Student: An arginine stands out at this site, on a helix just ahead of a patch of leucines. The target is a bacterial single-stranded DNA-binding protein, and the binder is a nanobody, numbered sequentially along its chain.

The target sequence is: MPTVNELLEEAKSELSHLQSGEIFLVRDLFKGYDWNRISRSDRLLLGTLFLNYIKTNNIGVVPIEKTSSGQQKYEKSDNNGDTKQSR

The starting nanobody is: QLQLVESGGGLVQAGGSLRLSCTASGSTDGMGWFRQGPGKEREFVAYIRGSDGSTYYADSVKGRFTISRDNAKNTLYLQMNSLKSEDTAVYYCAAVPAYSNSDESVWGKGTRVTVSS

Folding the sequences together gives this model.
């Protein structure tokens, strides 16, 4: 099983594959079977670390309202971080 | 169902130490400490992973705080050394129940730590 730090780095690397305006959950950054193998306590820690990363870095991702089940939603911004490839 | 009770908070001079305790009423998986300072959102402090006992710390407390767990006593500890005024907060214990009817974490009521300069 990967450490939570390894999981966080995987989530960070997947952010570059998102397009402007996409709304996602942390789980969407993983293959379904990989996500299902992560314990609930590790999912809590991963979610906490990911939110902290987003809030402390200017990477073009913002937290938005939670789902009805309480999961934190995020949106990929169409601001400065996304315009490089639209030349 | 699962209840968490924190203790050990108090008033301490900057540079001092405190040890917080959190006793769980039942079986838990991962456990951790969070804190909420005046006018701030609740923030992560430290966590112990249930599966292998790995520890994780917020950058602001690394090297000063130590999280530990006594499974026989169902008790989580936070040893806080070299305290700063920025550490002033209500400290919350959080845990994931080993058995759960929901995905939600369980939180204690908190214990207040005040660091005077």
């Amino acid at each position: 099983m990967p450490t939570v730090n390894e999981l966080l780095e995987e989530a960070k690397s997947e952010l570059s594959h998102l397009q402007s305006g996409e709304i996602f959950l942390v789980r969407d950054l993983f293959k379904g079977y990989d996500w299902n193998r992560i314990s609930r306590s590790d999912r809590l820690l991963l979610g906490t670390l990911f939110l902290n990363y987003i809030k402390t870095n200017n990477i073009g991702v913002v937290p938005i309202e939670k789902t009805s089940s309480g999961q934190q939603k995020y949106e990929k911004s169409d601001n400065n971080g996304d315009t490089k490839q639209s030349r | 169902q699962l209840q968490l009770v924190e203790s050990g908070g108090g008033l301490v001079q900057a540079g001092g130490s405190l040890r917080l305790s959190c006793t769980a009423s039942g079986s838990t998986d991962g456990m951790g400490w969070f804190r909420q300072g005046p006018g701030k959102e609740r923030e992560f402090v430290a966590y112990i992973r249930g599966s292998d006992g790995s520890t994780y710390y917020a950058d602001s407390v690394k090297g000063r705080f130590t999280i530990s767990r006594d499974n026989a006593k169902n008790t989580l500890y936070l040893q806080m050394n070299s305290l700063k005024s920025e550490d002033t907060a209500v400290y919350y214990c959080a845990a994931v129940p080993a058995y759960s009817n929901s995905d939600e974490s369980v939180w204690g009521k908190g214990t207040r730590v005040t660091v005077s300069s």

Tutor: All the structures and binding effects we discuss are predicted by computation, not measured in a laboratory. The starting nanobody has no reliably modelled position on the target. Each mutant is made from, and compared with, the best design so far, the incumbent.

Student: What does the binder substitution R49N do?

Tutor: It gives a predicted loss, so the start remains the incumbent. A long, positive side chain becomes a short, neutral amide, but neither version docks convincingly, so contacts cannot explain the result.

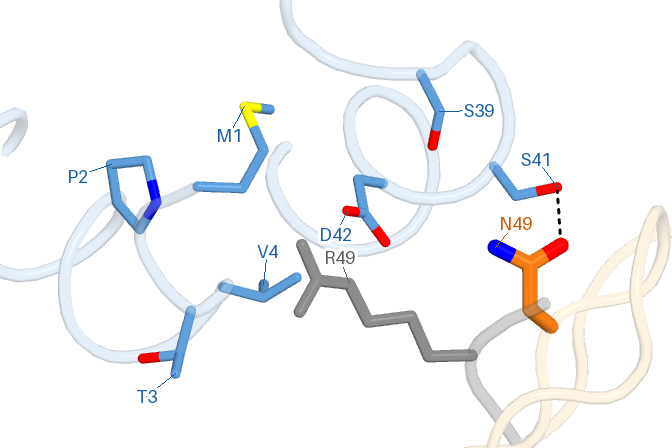
R49N is shown with the old side chain in gray, the new one in orange, and target residues including V4, S41 and D42 in blue. Here and below, any dashes link polar atoms that lie close in one sampled model; some don't hold up in repeat predictions, and the text doesn't count them.

Student: What about S105K?

Tutor: That is a predicted gain, and it becomes the incumbent. The binder now has a credible pose, with K105 grazing target T48. Lysine's longer reach may help, though so light a contact hardly explains the gain.

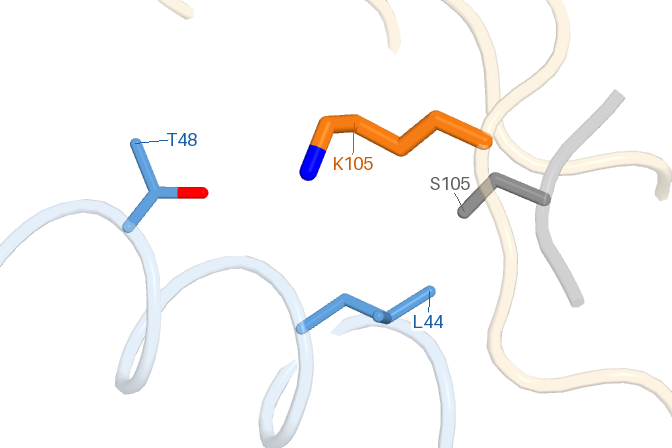
S105K is shown with target L44 and T48.

Student: And lengthening an amide, with N101Q?

Tutor: Predicted binding is about unchanged, so N101 stays. Neither amide keeps a lasting contact with the target, which is probably why the extra carbon matters little.

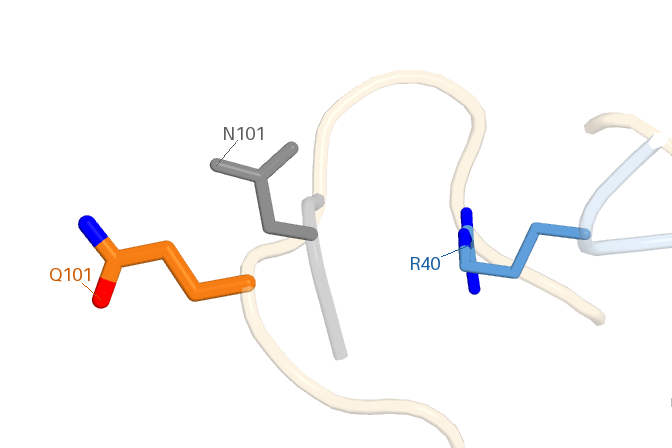
N101Q is shown with target R40.

Student: How does Y56E fare?

Tutor: It is expected to be a much weaker binder, and is dropped. Y56 rests against target V4, N5, L45 and L49, whereas the glutamate mutant has no dependable pose. A broad aromatic ring suits that mostly hydrophobic patch, where burying a charge is likely to be costly.

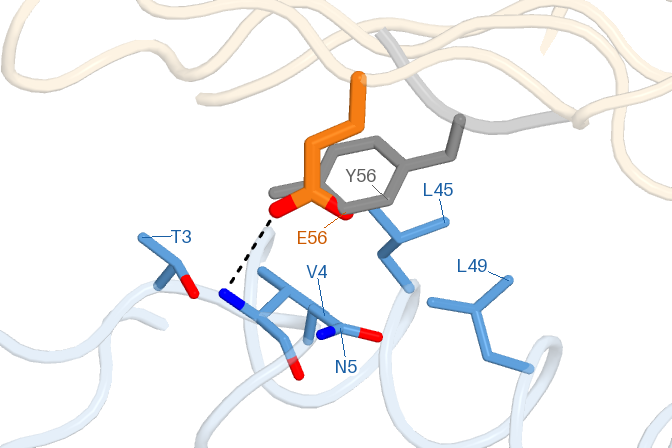
Y56E is shown with target V4, N5, L45 and L49.

Student: What happens with G30V?

Tutor: The calculation disfavors it, and glycine stays. G30 only brushes target S41, while valine packs against target S41 and L44. Binder D103 gains a salt bridge to target R40, but binder D29 loses its packing against target S41. Valine may crowd the loop or restrict its backbone; added contacts need not mean a better design.

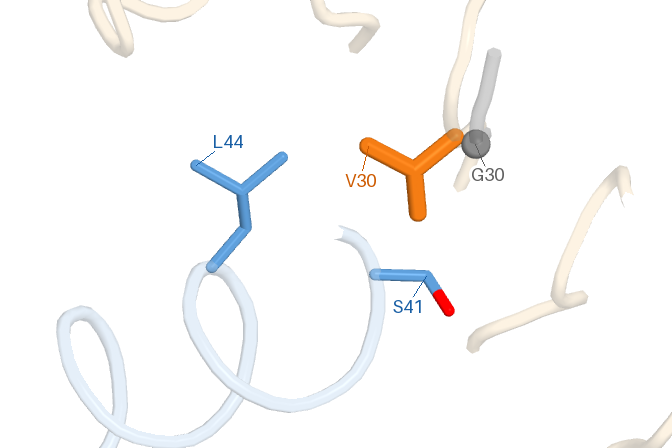
G30V is shown with target S41 and L44, with the old binder laid onto the new pose.

Student: And a charge reversal, D103K?

Tutor: It comes out about level, so the incumbent stands. Aspartate lightly touches target R40 and L44, and lysine finds no steady partner. Packing also disappears between binder D29 and target S41, and between binder V96 and target L44. That suggests the lost D29 contact alone doesn't explain G30V.

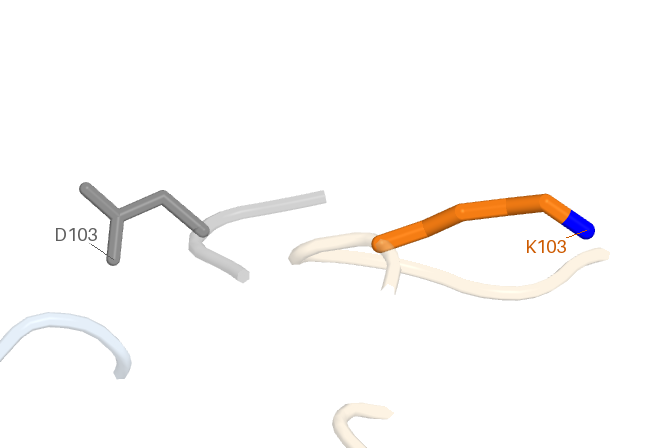
D103K is shown with the old binder laid onto the new pose and no target residue near enough to draw.

Student: What does S100M give?

Tutor: A poorer predicted binder, which is set aside. Serine and the larger, greasier methionine both just skim target R40, so the contacts leave this loss unexplained.

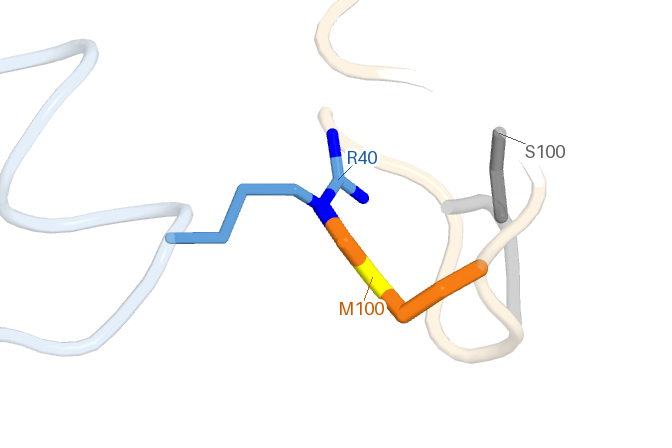
S100M is shown with target R40.

Student: How about V96D?

Tutor: It is favored by the calculation, and joins S105K in the incumbent. Aspartate lies against target L44, as valine does. Elsewhere, binder E104 gains a salt bridge to target K66, and binder K105 a hydrogen bond to target T48. A charge is an unlikely partner for leucine, so the benefit may come from how the binder's loop settles.

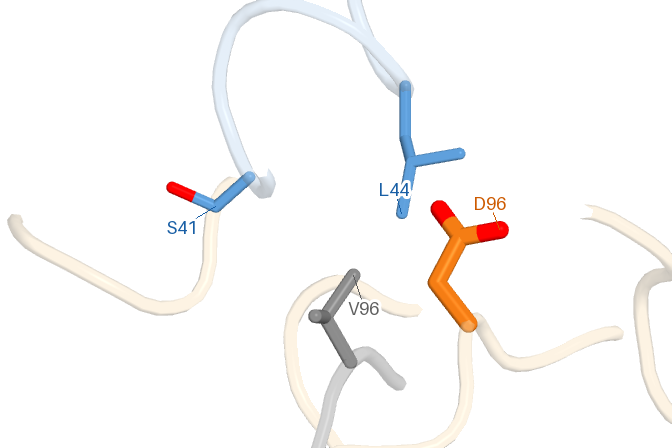
V96D is shown with target S41 and L44.

Student: What is the effect of E104L?

Tutor: There is no clear predicted change, and E104 is kept. Leucine gives up the salt bridge to target K66 but still packs against target G70, as binder D103 now does too. Either the bridge is worth little or the added packing offsets its loss.

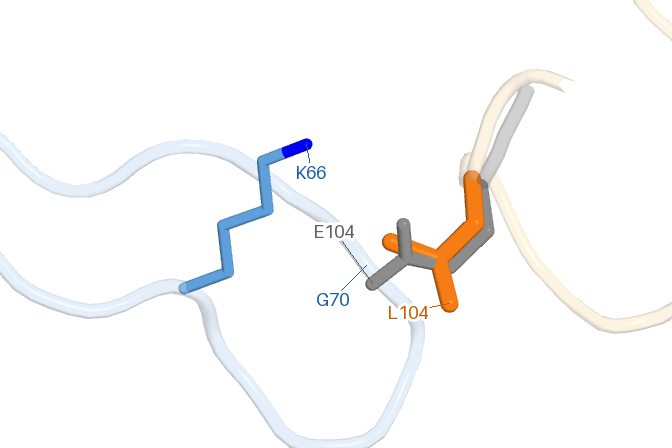
E104L is shown with target K66 and G70.

Student: What does R49N do in this incumbent?

Tutor: It brings a large predicted gain and is carried forward. Arginine packs against target D42 and L45, forming a salt bridge with D42. Asparagine keeps the L45 packing and hydrogen-bonds to D42 instead. Binder S51 gains a hydrogen bond to target D42, binder D29 a salt bridge to target R40, and binder Y56 packing against target N5.

The shorter side chain plausibly lets its neighbors sit closer. The same substitution is a predicted loss in the starting design, so its value depends on S105K, V96D or both.

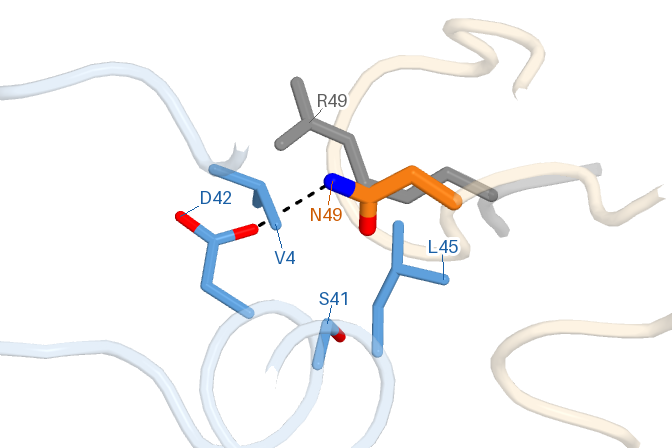
R49N is shown with target V4, S41, D42 and L45.

Student: And a proline, with S100P?

Tutor: The calculation has no real preference, so serine remains. The backbone hydrogen bond from S100 to target R40 gives way to proline packing. That arginine picks up hydrogen bonds to the backbones of binder Y99 and S102, plus a salt bridge to binder D103, which loses its backbone bond to target S69. These exchanges seem to cancel.

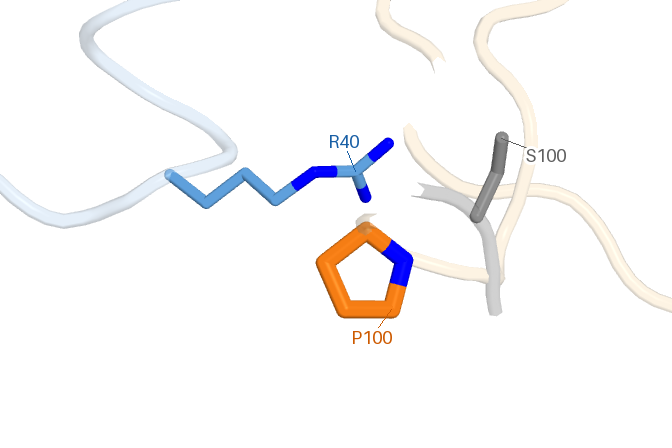
S100P is shown with target R40.

Student: How does N49T compare?

Tutor: It is a far poorer predicted binder, and N49 stays. Where asparagine hydrogen-bonds to target D42 and packs against target L45, threonine scarcely reaches either. Binder K105 also loses its packing against target T48, and a new bond from the binder S102 backbone to target R40 doesn't compensate. Being small and polar appears insufficient here; the amide's reach and shape probably matter.

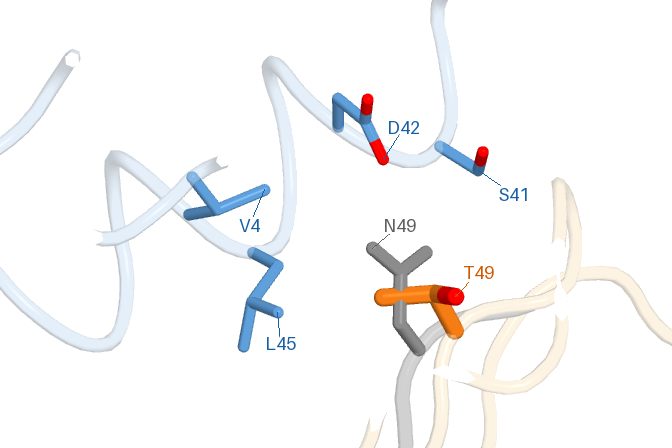
N49T is shown with target V4, S41, D42 and L45.

Student: What about N101S?

Tutor: Expected binding is much the same, and the incumbent holds. Asparagine has no stable contact, and serine merely grazes target S69. Together with N101Q, this suggests the side chain contributes little.

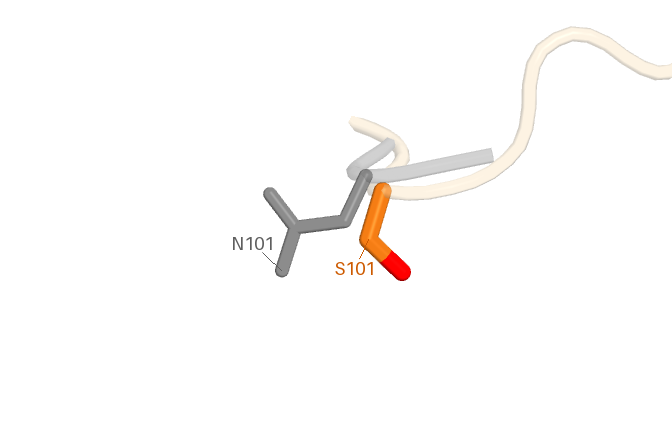
N101S is shown with no target residue close enough to draw.

Student: What comes of Y99D?

Tutor: Neither a predicted gain nor a loss, so it isn't adopted. Neither residue steadily touches the target. Binder D103 trades its backbone bond with target S69 for a salt bridge to target R40, and binder E104 stops packing against target G70. Compare Y56E: the cost of turning tyrosine into an acid seems to depend on what the ring covers.

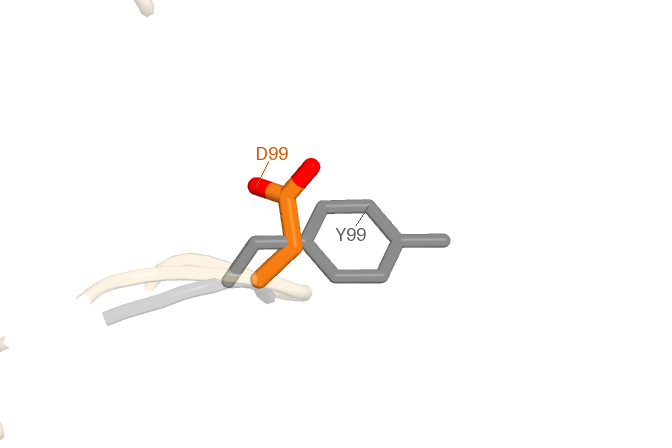
Y99D is shown with no target residue within drawing range.

Student: And A98P?

Tutor: Modelled binding is roughly equal, and alanine is retained. A faint contact with target R40 becomes a hydrogen bond through the proline's backbone. The binder N101 backbone bonds to target Q71, while binder D103 gains a backbone bond with target G70 and packs against Q71. In return, D103 loses its packing against target L44 and its bond to target S69, and binder E104 its packing against G70. The loop apparently has several comparable arrangements.

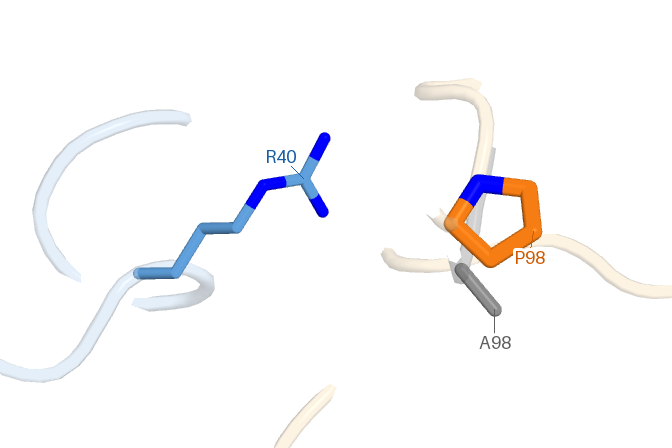
A98P is shown with target R40.

Student: How does E104H do?

Tutor: It is about even in the calculation, so glutamate stays. Histidine lacks the salt bridge to target K66, but hydrogen-bonds to the backbone of target S68 and G70 and packs against target S69 and G70. Binder D103 also meets G70, and the binder S102 backbone bonds to target R40. As with leucine, the bridge looks replaceable.

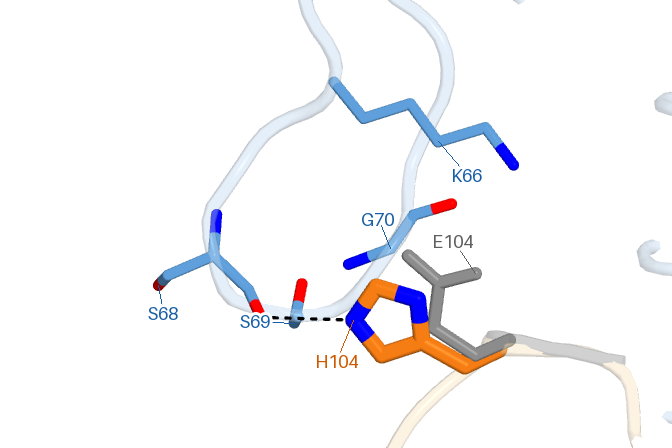
E104H is shown with target K66, S68, S69 and G70.

Student: Which design is best overall?

Tutor: The one carrying R49N, V96D and S105K. It is expected to be a much stronger binder than the start, and its interface is predicted with confidence.

Its sequence is: QLQLVESGGGLVQAGGSLRLSCTASGSTDGMGWFRQGPGKEREFVAYINGSDGSTYYADSVKGRFTISRDNAKNTLYLQMNSLKSEDTAVYYCAADPAYSNSDEKVWGKGTRVTVSS

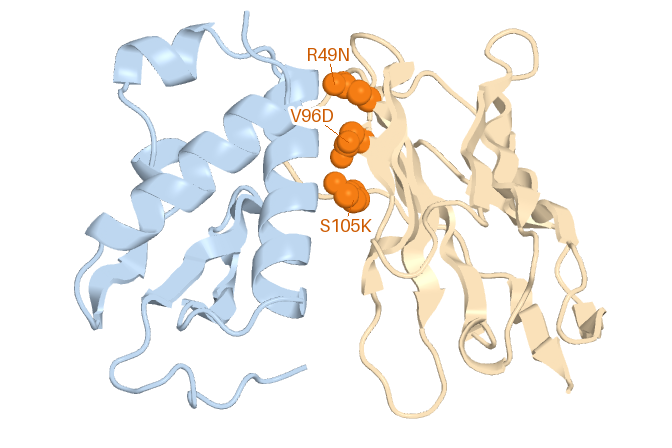
The whole final complex is shown with the target in pale blue, the binder in pale orange, and side chains that differ from the start as orange spheres.

Student: So what does this target want from a binder?

Tutor: The predictions favor aromatic cover for its hydrophobic patch, with binder Y56 over target V4, L45 and L49. Binder F34, F44 and Y47 extend that cover across target L45, T48, L49 and N52, though no mutant tests them. Beside the patch, they favor asparagine at binder position 49, sharing target D42 with binder S51. That preference appears with binder D96 against target L44 and binder K105 reaching target T48.

Target R40 is held by a salt bridge from binder D29 and by the backbones of binder P97 and S100. Binder positions 98, 99, 101, 103 and 104 tolerate the substitutions tried, with no predicted gain. The predictions argue against glutamate at binder position 56, valine at 30, methionine at 100 and, once D96 and K105 are present, arginine or threonine at 49. Overall, they favor a close fit around target D42 and L45 over extra contacts from the binder's long loop.